# Fitting a minibinder to a dienelactone hydrolase domain

This site posed a problem of mixed chemistry: nonpolar side chains lay among charged ones and exposed backbone groups, and a binder had to cover the former without stranding the latter away from water or a partner. The target was a dienelactone hydrolase domain-containing protein from the Terrabacteria group, and the binder had 65 residues.

Target sequence: MNRKNRKIFILHEIYGVNDFIQEQAVAFIDEHTEVECVHLYSDEKCFSYAQEKEAYLYFTNEIGFDTPVEKLVKQLRVAIQQYDKVIVIGFSVGATIAWQLSTLPLHRVVCVYGSRIRQYLDLQPSCPTLIVLPSLEKSFNVQDMKNALNHIHFVQTIQFAGEHGFMYCHNVTFHRESAIQAHMSIKNFL

Starting binder: MVRLSPEELEAIERKLRVAEKQFGRSRAYQEALEFYQELKRNGGTFDEDDEFERFRLIIAAVRRR

Structure prediction before any mutation:
Amino acid sequence: MNRKNRKIFILHEIYGVNDFIQEQAVAFIDEHTEVECVHLYSDEKCFSYAQEKEAYLYFTNEIGFDTPVEKLVKQLRVAIQQYDKVIVIGFSVGATIAWQLSTLPLHRVVCVYGSRIRQYLDLQPSCPTLIVLPSLEKSFNVQDMKNALNHIHFVQTIQFAGEHGFMYCHNVTFHRESAIQAHMSIKNFL
Amino acid sequence: MVRLSPEELEAIERKLRVAEKQFGRSRAYQEALEFYQELKRNGGTFDEDDEFERFRLIIAAVRRR
Repeated sequence: MNRKNRKIFILHEIYGVNDFIQEQAVAFIDEHTEVECVHLYSDEKCFSYAQEKEAYLYFTNEIGFDTPVEKLVKQLRVAIQQYDKVIVIGFSVGATIAWQLSTLPLHRVVCVYGSRIRQYLDLQPSCPTLIVLPSLEKSFNVQDMKNALNHIHFVQTIQFAGEHGFMYCHNVTFHRESAIQAHMSIKNFL
Repeated sequence: MVRLSPEELEAIERKLRVAEKQFGRSRAYQEALEFYQELKRNGGTFDEDDEFERFRLIIAAVRRR
């Protein structure tokens, strides 16, 4: 009996569980891996990429980081009892949530273009943690964050050409080569 | 032109069978299923075009580590 020995939780961007997040789930699912797209927003609420400002304000005003982290700690402690390997993969705001969850005894954590991780650099992961970075972010110097992260035990950083959101083929920042290489790097890390 | 081995095609089919239970009504699953059906009709080959980008992730997911 060797079925779903691995569980991956995917944490969405400010936009909700959309086509991008579902594409990631389909890419990672297999006969040994269960994948759950975590709904951080109620009623499966989603924003389009044209609604970036609205989505950002909704996350910051109605959701925040603390409540999702608190709720997911409870959920992940249960999952650790049910699966041999529990993994969290987060994108954007979901990457910052995943970073804060890295203090749990998870198998792996992956944080993809989590710009707000720079606000939580005093954390020490308890498991191997991969930080996936673009080459350019609008609001901060990526190299400075990369340098800071490289001093933290358990942390690996990897950087690709492109900007925030480079992995989604319908995003204006899409970078085809980087998206494929990031996916392969994540798969190999898990 | 993408060329997949019979083993890679079987891996995609297995992935889609597992994914159907959880994601069968999603647009992402339906597009992946359409891609797989086209691959199968063409004997494991698919001409690259602008819509191929979404399916590169599925192919990467079944290829070697």

All structures and binding outcomes here were computed, not measured. Each step mutated the incumbent, the best design up to that point, and was compared with it.

## 1. E48->P

What E48->P did to predicted binding, relative to the starting design, was reduce it. The binder's loop residue E48 had only grazed target R176, yet the variant could not be placed reliably. Proline may have restricted the loop leading into helix 3.

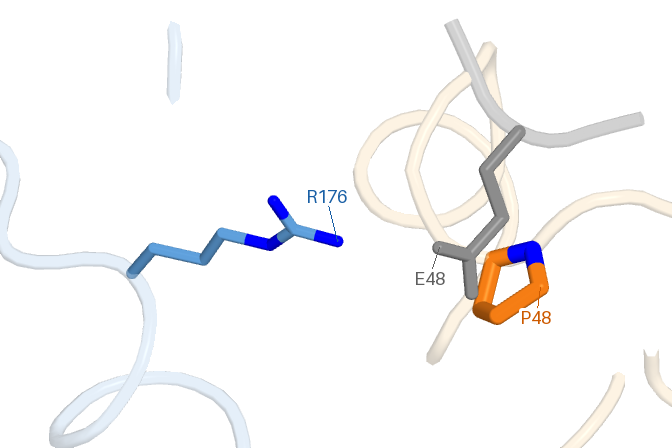
E48->P beside target R176, with the old side chain gray, the new one orange and the target blue. Throughout, dashed lines are the polar contacts of just the one model drawn; the text counts only contacts that most of the models share.

## 2. F23->L and I58->G

With F23->L and I58->G, the target was predicted to be held far more tightly, and this became the incumbent. In helix 1, leucine covered target A25, V26 and I29, as phenylalanine had. Loop position 58 went from brushing target V26 and A27 to brushing A27 and K187.

The binder shifted, bringing its K15 against target D30 and losing hydrogen bonds to target V35 and K187. Smaller side chains may have let it settle better, but neither mutation was tested alone.

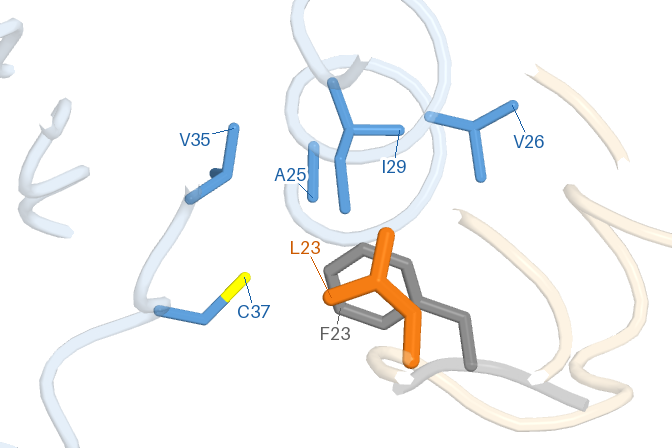
F23->L among target A25, V26, I29, V35 and C37.

## 3. L57->V

What L57->V did, basically, was leave modelled binding as it was, so leucine stayed. This helix 3 residue had lightly touched target A27, while valine found no lasting partner, suggesting that the contact mattered little.

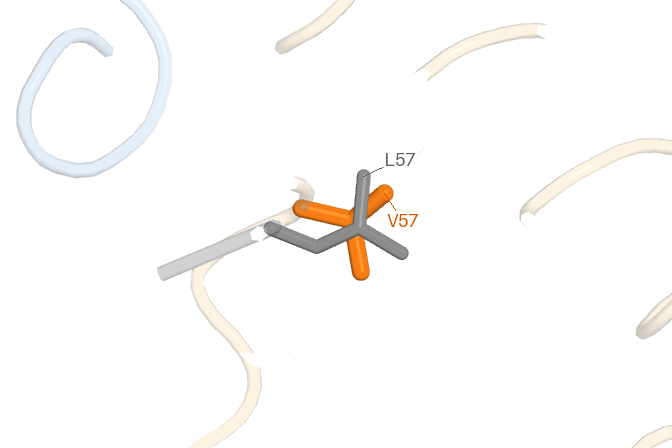
L57->V, with no target residue near enough to draw.

## 4. A60->N

For A60->N, the computed interface bound better, and the mutation was kept. Both residues only skimmed target K187 from a binder loop, so the contacts did not explain the gain.

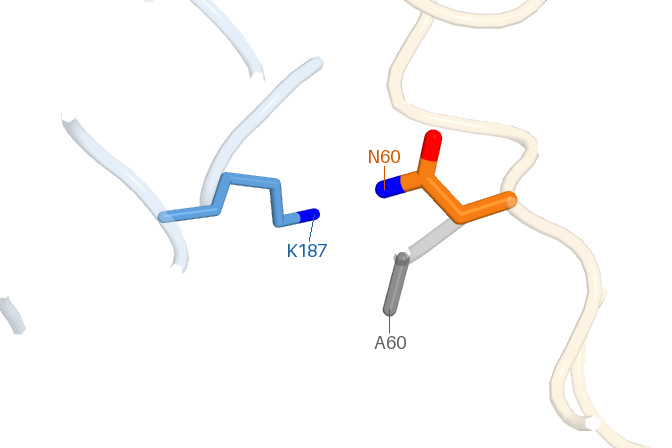
A60->N near target K187, with the old binder laid onto the new pose.

## 5. I59->L

According to the model, I59->L likely diminished binding. Neither side chain at this loop position steadily touched the target, but binder F52 lost its contact with target C169. The cost may therefore have been indirect.

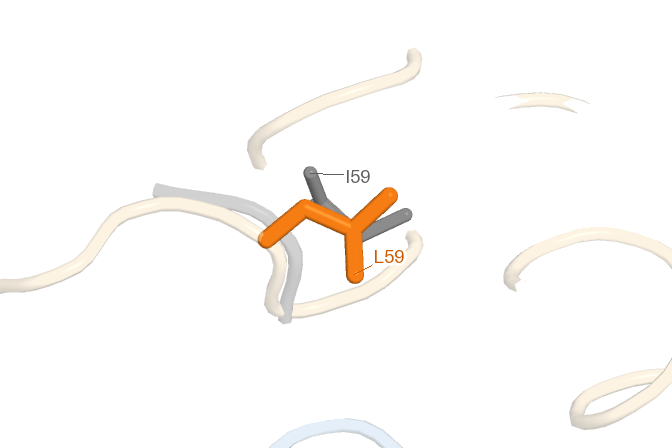
I59->L, with no target residue within drawing range.

## 6. K15->L

The predicted effect of K15->L on binding was to reduce it sharply. From helix 1, lysine had hydrogen-bonded to the backbone of target V26, A27 and I29, whereas the variant had no dependable pose. An ammonium group suits the exposed carbonyls where a helix ends, and leucine's inability to donate such bonds probably explained the loss.

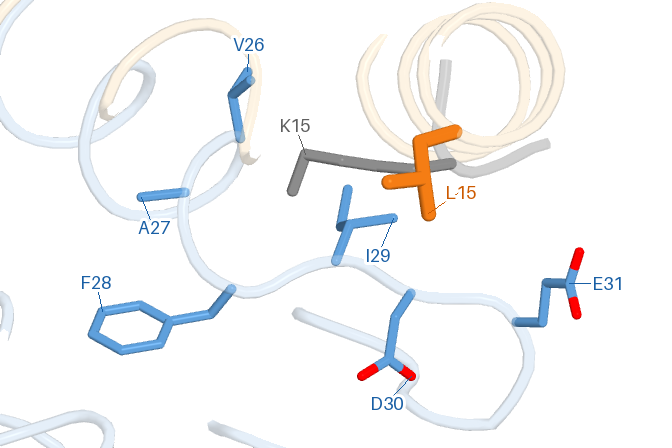
K15->L beside the target stretch from V26 to E31.

## 7. S26->N

Were S26->N adopted, the target would be held far more weakly, the model predicted. The loop serine had just reached target Q22 and V26. Asparagine pressed against target Q22, and the binder's own Q22 regained a hydrogen bond to the backbone of target V35, but binder A28 left target V26. The larger residue may have propped the surfaces apart.

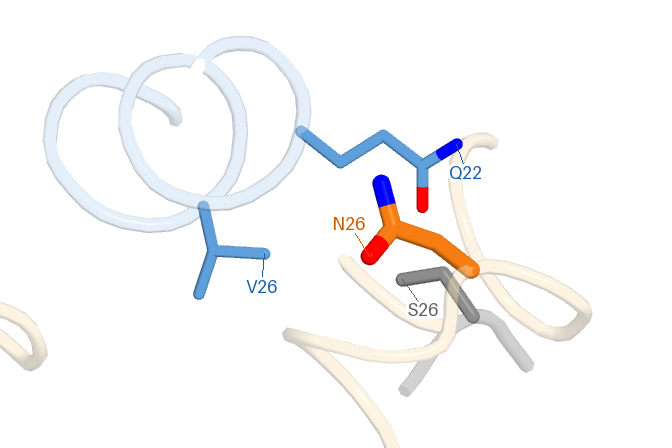
S26->N with target Q22 and V26.

## 8. A28->N

What A28->N did was cut predicted binding severely. The helix 2 alanine had nestled against target Q22, E23 and V26, and with asparagine no clear binding arrangement emerged. A space suited to a methyl group probably could not take a polar amide.

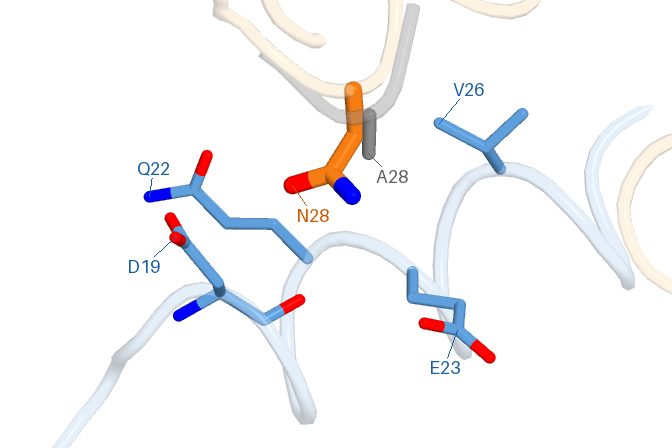
A28->N facing target D19, Q22, E23 and V26.

## 9. K15->W and Q22->E

For K15->W with Q22->E, the modelled interface bound far worse, and the binder's placement became uncertain. In helix 1, K15 had bonded to the target backbone and Q22 had rested on target I29. Losing lysine may have been enough, as in step 6, so the effect of glutamate remained unknown.

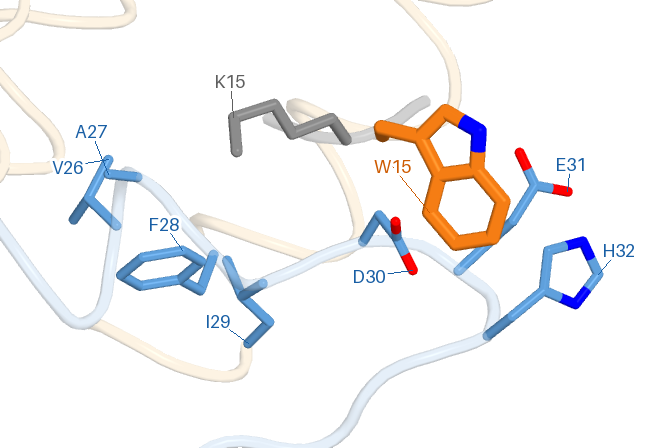
K15->W near target V26 through H32, with the variant laid onto the earlier pose.

## 10. E51->M and G58->L

From what the model said, E51->M with G58->L likely diminished binding greatly. E51 in helix 3 had lain against target I180, whereas methionine made no stable contact. Loop position 58 traded a faint touch on target A27 for one on V26.

The binder moved. Its E53 gained a salt bridge to target R176, but its K15 and L23 lost contacts with target V26, and its A28 with target E23. Renewed bulk at 58 could have contributed, consistent with step 2, though neither step isolated it.

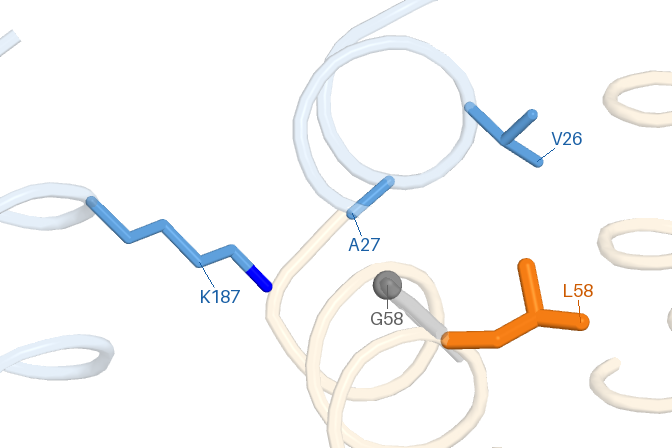
G58->L with target V26, A27 and K187.

## 11. F52->M

What F52->M did to computed binding was weaken it. From helix 3, the ring had spanned target C169, F174, R176, A179 and I180, while methionine merely grazed R176. Binder A28, F55 and R56 also lost contacts. A slim, flexible chain apparently could not replace a broad aromatic face.

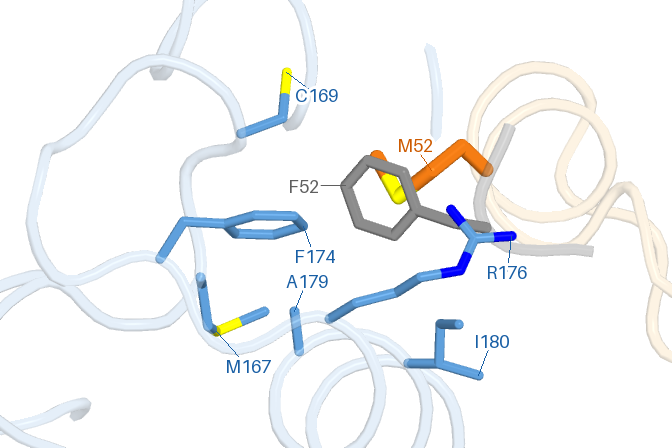
F52->M among target M167, C169, F174, R176, A179 and I180.

## 12. V18->F

With V18->F, the target was expected to be held much more weakly. Both side chains lay on target I29, D30 and E31 from helix 1, so the contacts offered no explanation. Crowding by the ring was one possibility.

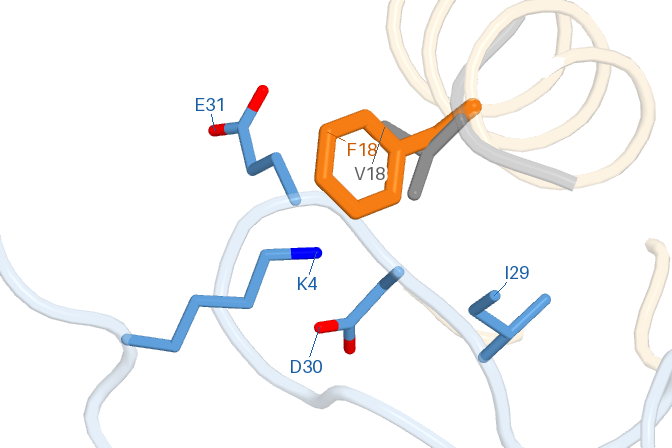
V18->F beside target K4, I29, D30 and E31.

## 13. S26->K

What S26->K did, in short, was lower predicted binding steeply. Where the loop serine had skimmed target Q22 and V26, lysine leaned on Q22 and the pose shifted. Binder A28 again lost target V26, suggesting that position 26 had little spare room.

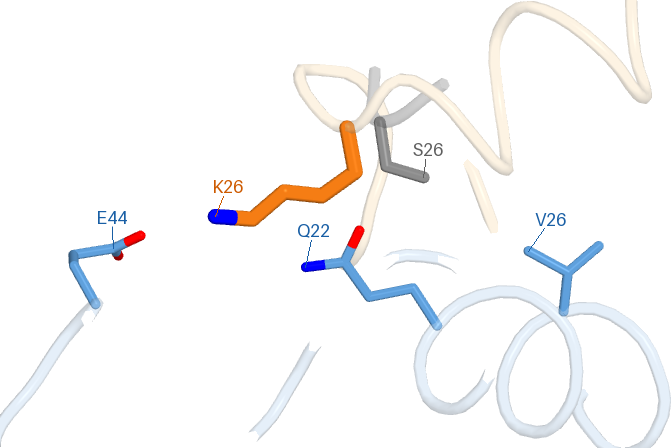
S26->K with target Q22, V26 and E44.

## 14. Q22->N and S26->Q

For Q22->N with S26->Q, the predicted interface bound far worse. Binder Q22 had covered target I29 and binder S26 had brushed target Q22 and V26, but the variant gave no trustworthy pose. Enlarging position 26 may again have been costly, although its share could not be separated.

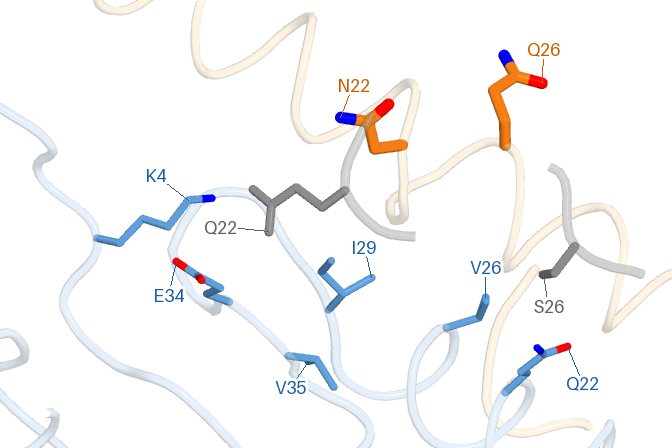
Q22->N and S26->Q near target Q22, V26, I29, E34 and V35, with the variant laid onto the earlier pose.

## 15. F55->L

By the model's account, F55->L likely enhanced binding, and it joined the incumbent. Leucine in helix 3 kept the ring's contacts with target I180, H183 and M184. Binder S26 replaced binder A28 against target Q22, and binder E31 no longer sat close to target E23. A better nonpolar fit or less repulsion between the acids may have helped.

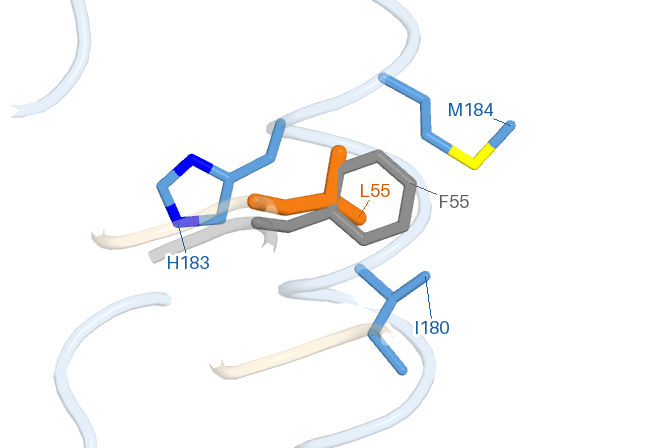
F55->L against target I180, H183 and M184.

## 16. F52->V and R56->F

What F52->V and R56->F did to modelled binding was reduce it heavily. In helix 3, valine retained only target R176 from the ring's broad patch. F56 touched target E23 and A27 but could not reproduce arginine's salt bridge to E23. Either loss could have mattered.

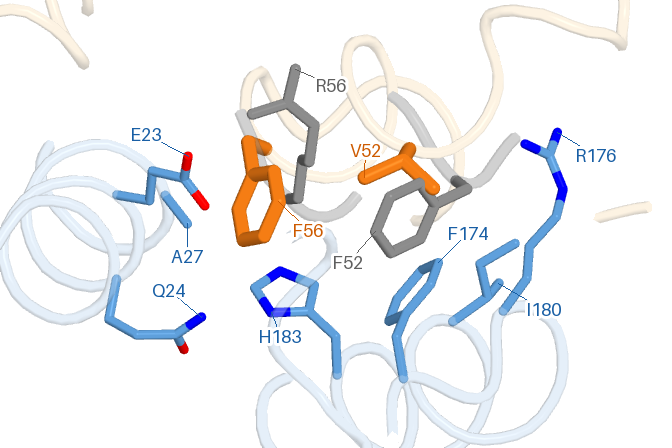
F52->V and R56->F near target E23, A27, F174, R176 and I180.

## 17. F52->V

Were F52->V adopted alone, the predicted hold on the target would be far weaker. Of the ring's former partners, valine reached only target I180, and binder R56 stopped packing against target E23. A new hydrogen bond from the backbone of binder G58 to target K187 did not compensate. Shrinking F52 thus sufficed for a large loss.

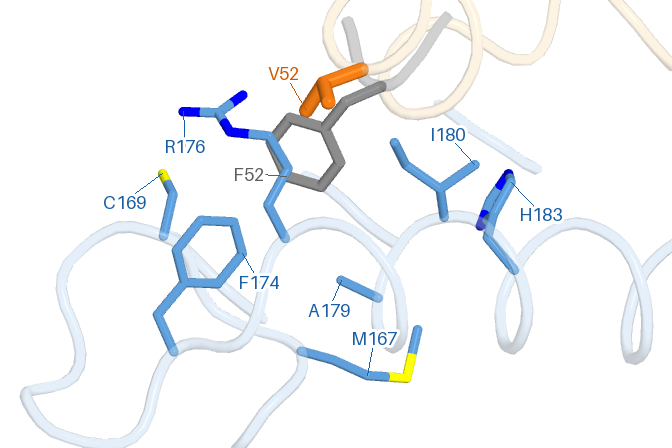
F52->V among target C169, F174, R176, A179 and I180.

## 18. L23->K

What L23->K did, basically, was reduce computed binding. Lysine in helix 1 kept target I29 but gave up A25 and V26, hydrogen-bonding to the backbone of target V35 instead. Binder A19 and Q22 gained contacts, while binder S26 lost target Q22. Covering the nonpolar patch seemed worth more than the added polar bonds.

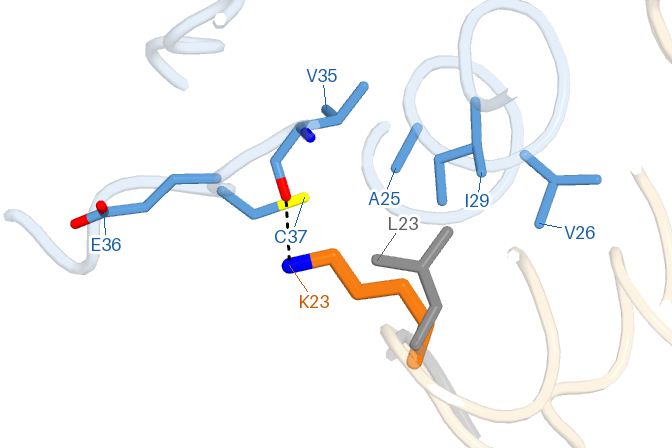
L23->K near target A25, V26, I29 and V35.

## The resulting design

The best design came from step 15 and carried F23->L, F55->L, I58->G and A60->N. It was predicted to bind far better than the start, with a confidently modelled interface.

Final binder: MVRLSPEELEAIERKLRVAEKQLGRSRAYQEALEFYQELKRNGGTFDEDDEFERLRLGINAVRRR

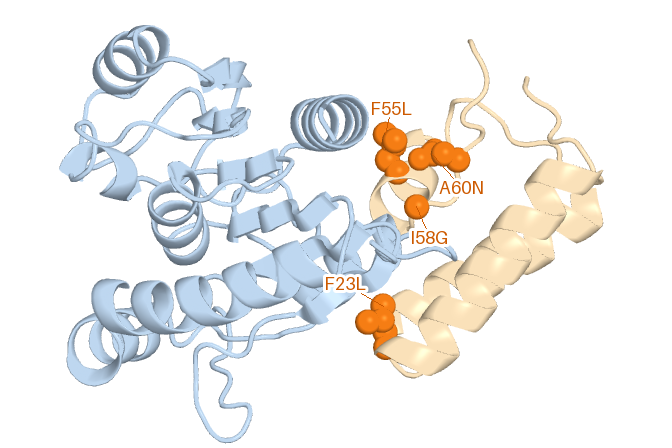
The whole final complex, with the target pale blue, the binder pale orange and side chains that differ from the start as orange spheres.

## What this target wanted

Around target A25 to E31, the predictions favored a binder with lysine at 15 for backbone hydrogen bonds, compact valine at 18 and nonpolar leucine at 23. Beside target Q22 and V26, they favored small residues at binder positions 26 and 28. Along the target helix bearing I180, they preferred an aromatic ring at binder position 52 and leucine at 55. Binder R14 and R56 supplied salt bridges to target E31 and E23, although neither was mutated alone. Binder G58 and N60 were retained at the margin, with uncertain roles.

The predictions argued against adding bulk at binder positions 18, 26 or 28, placing lysine at 23 or proline at 48, and replacing K15 or F52. They favored preserving close nonpolar packing over gaining a hydrogen bond at its expense.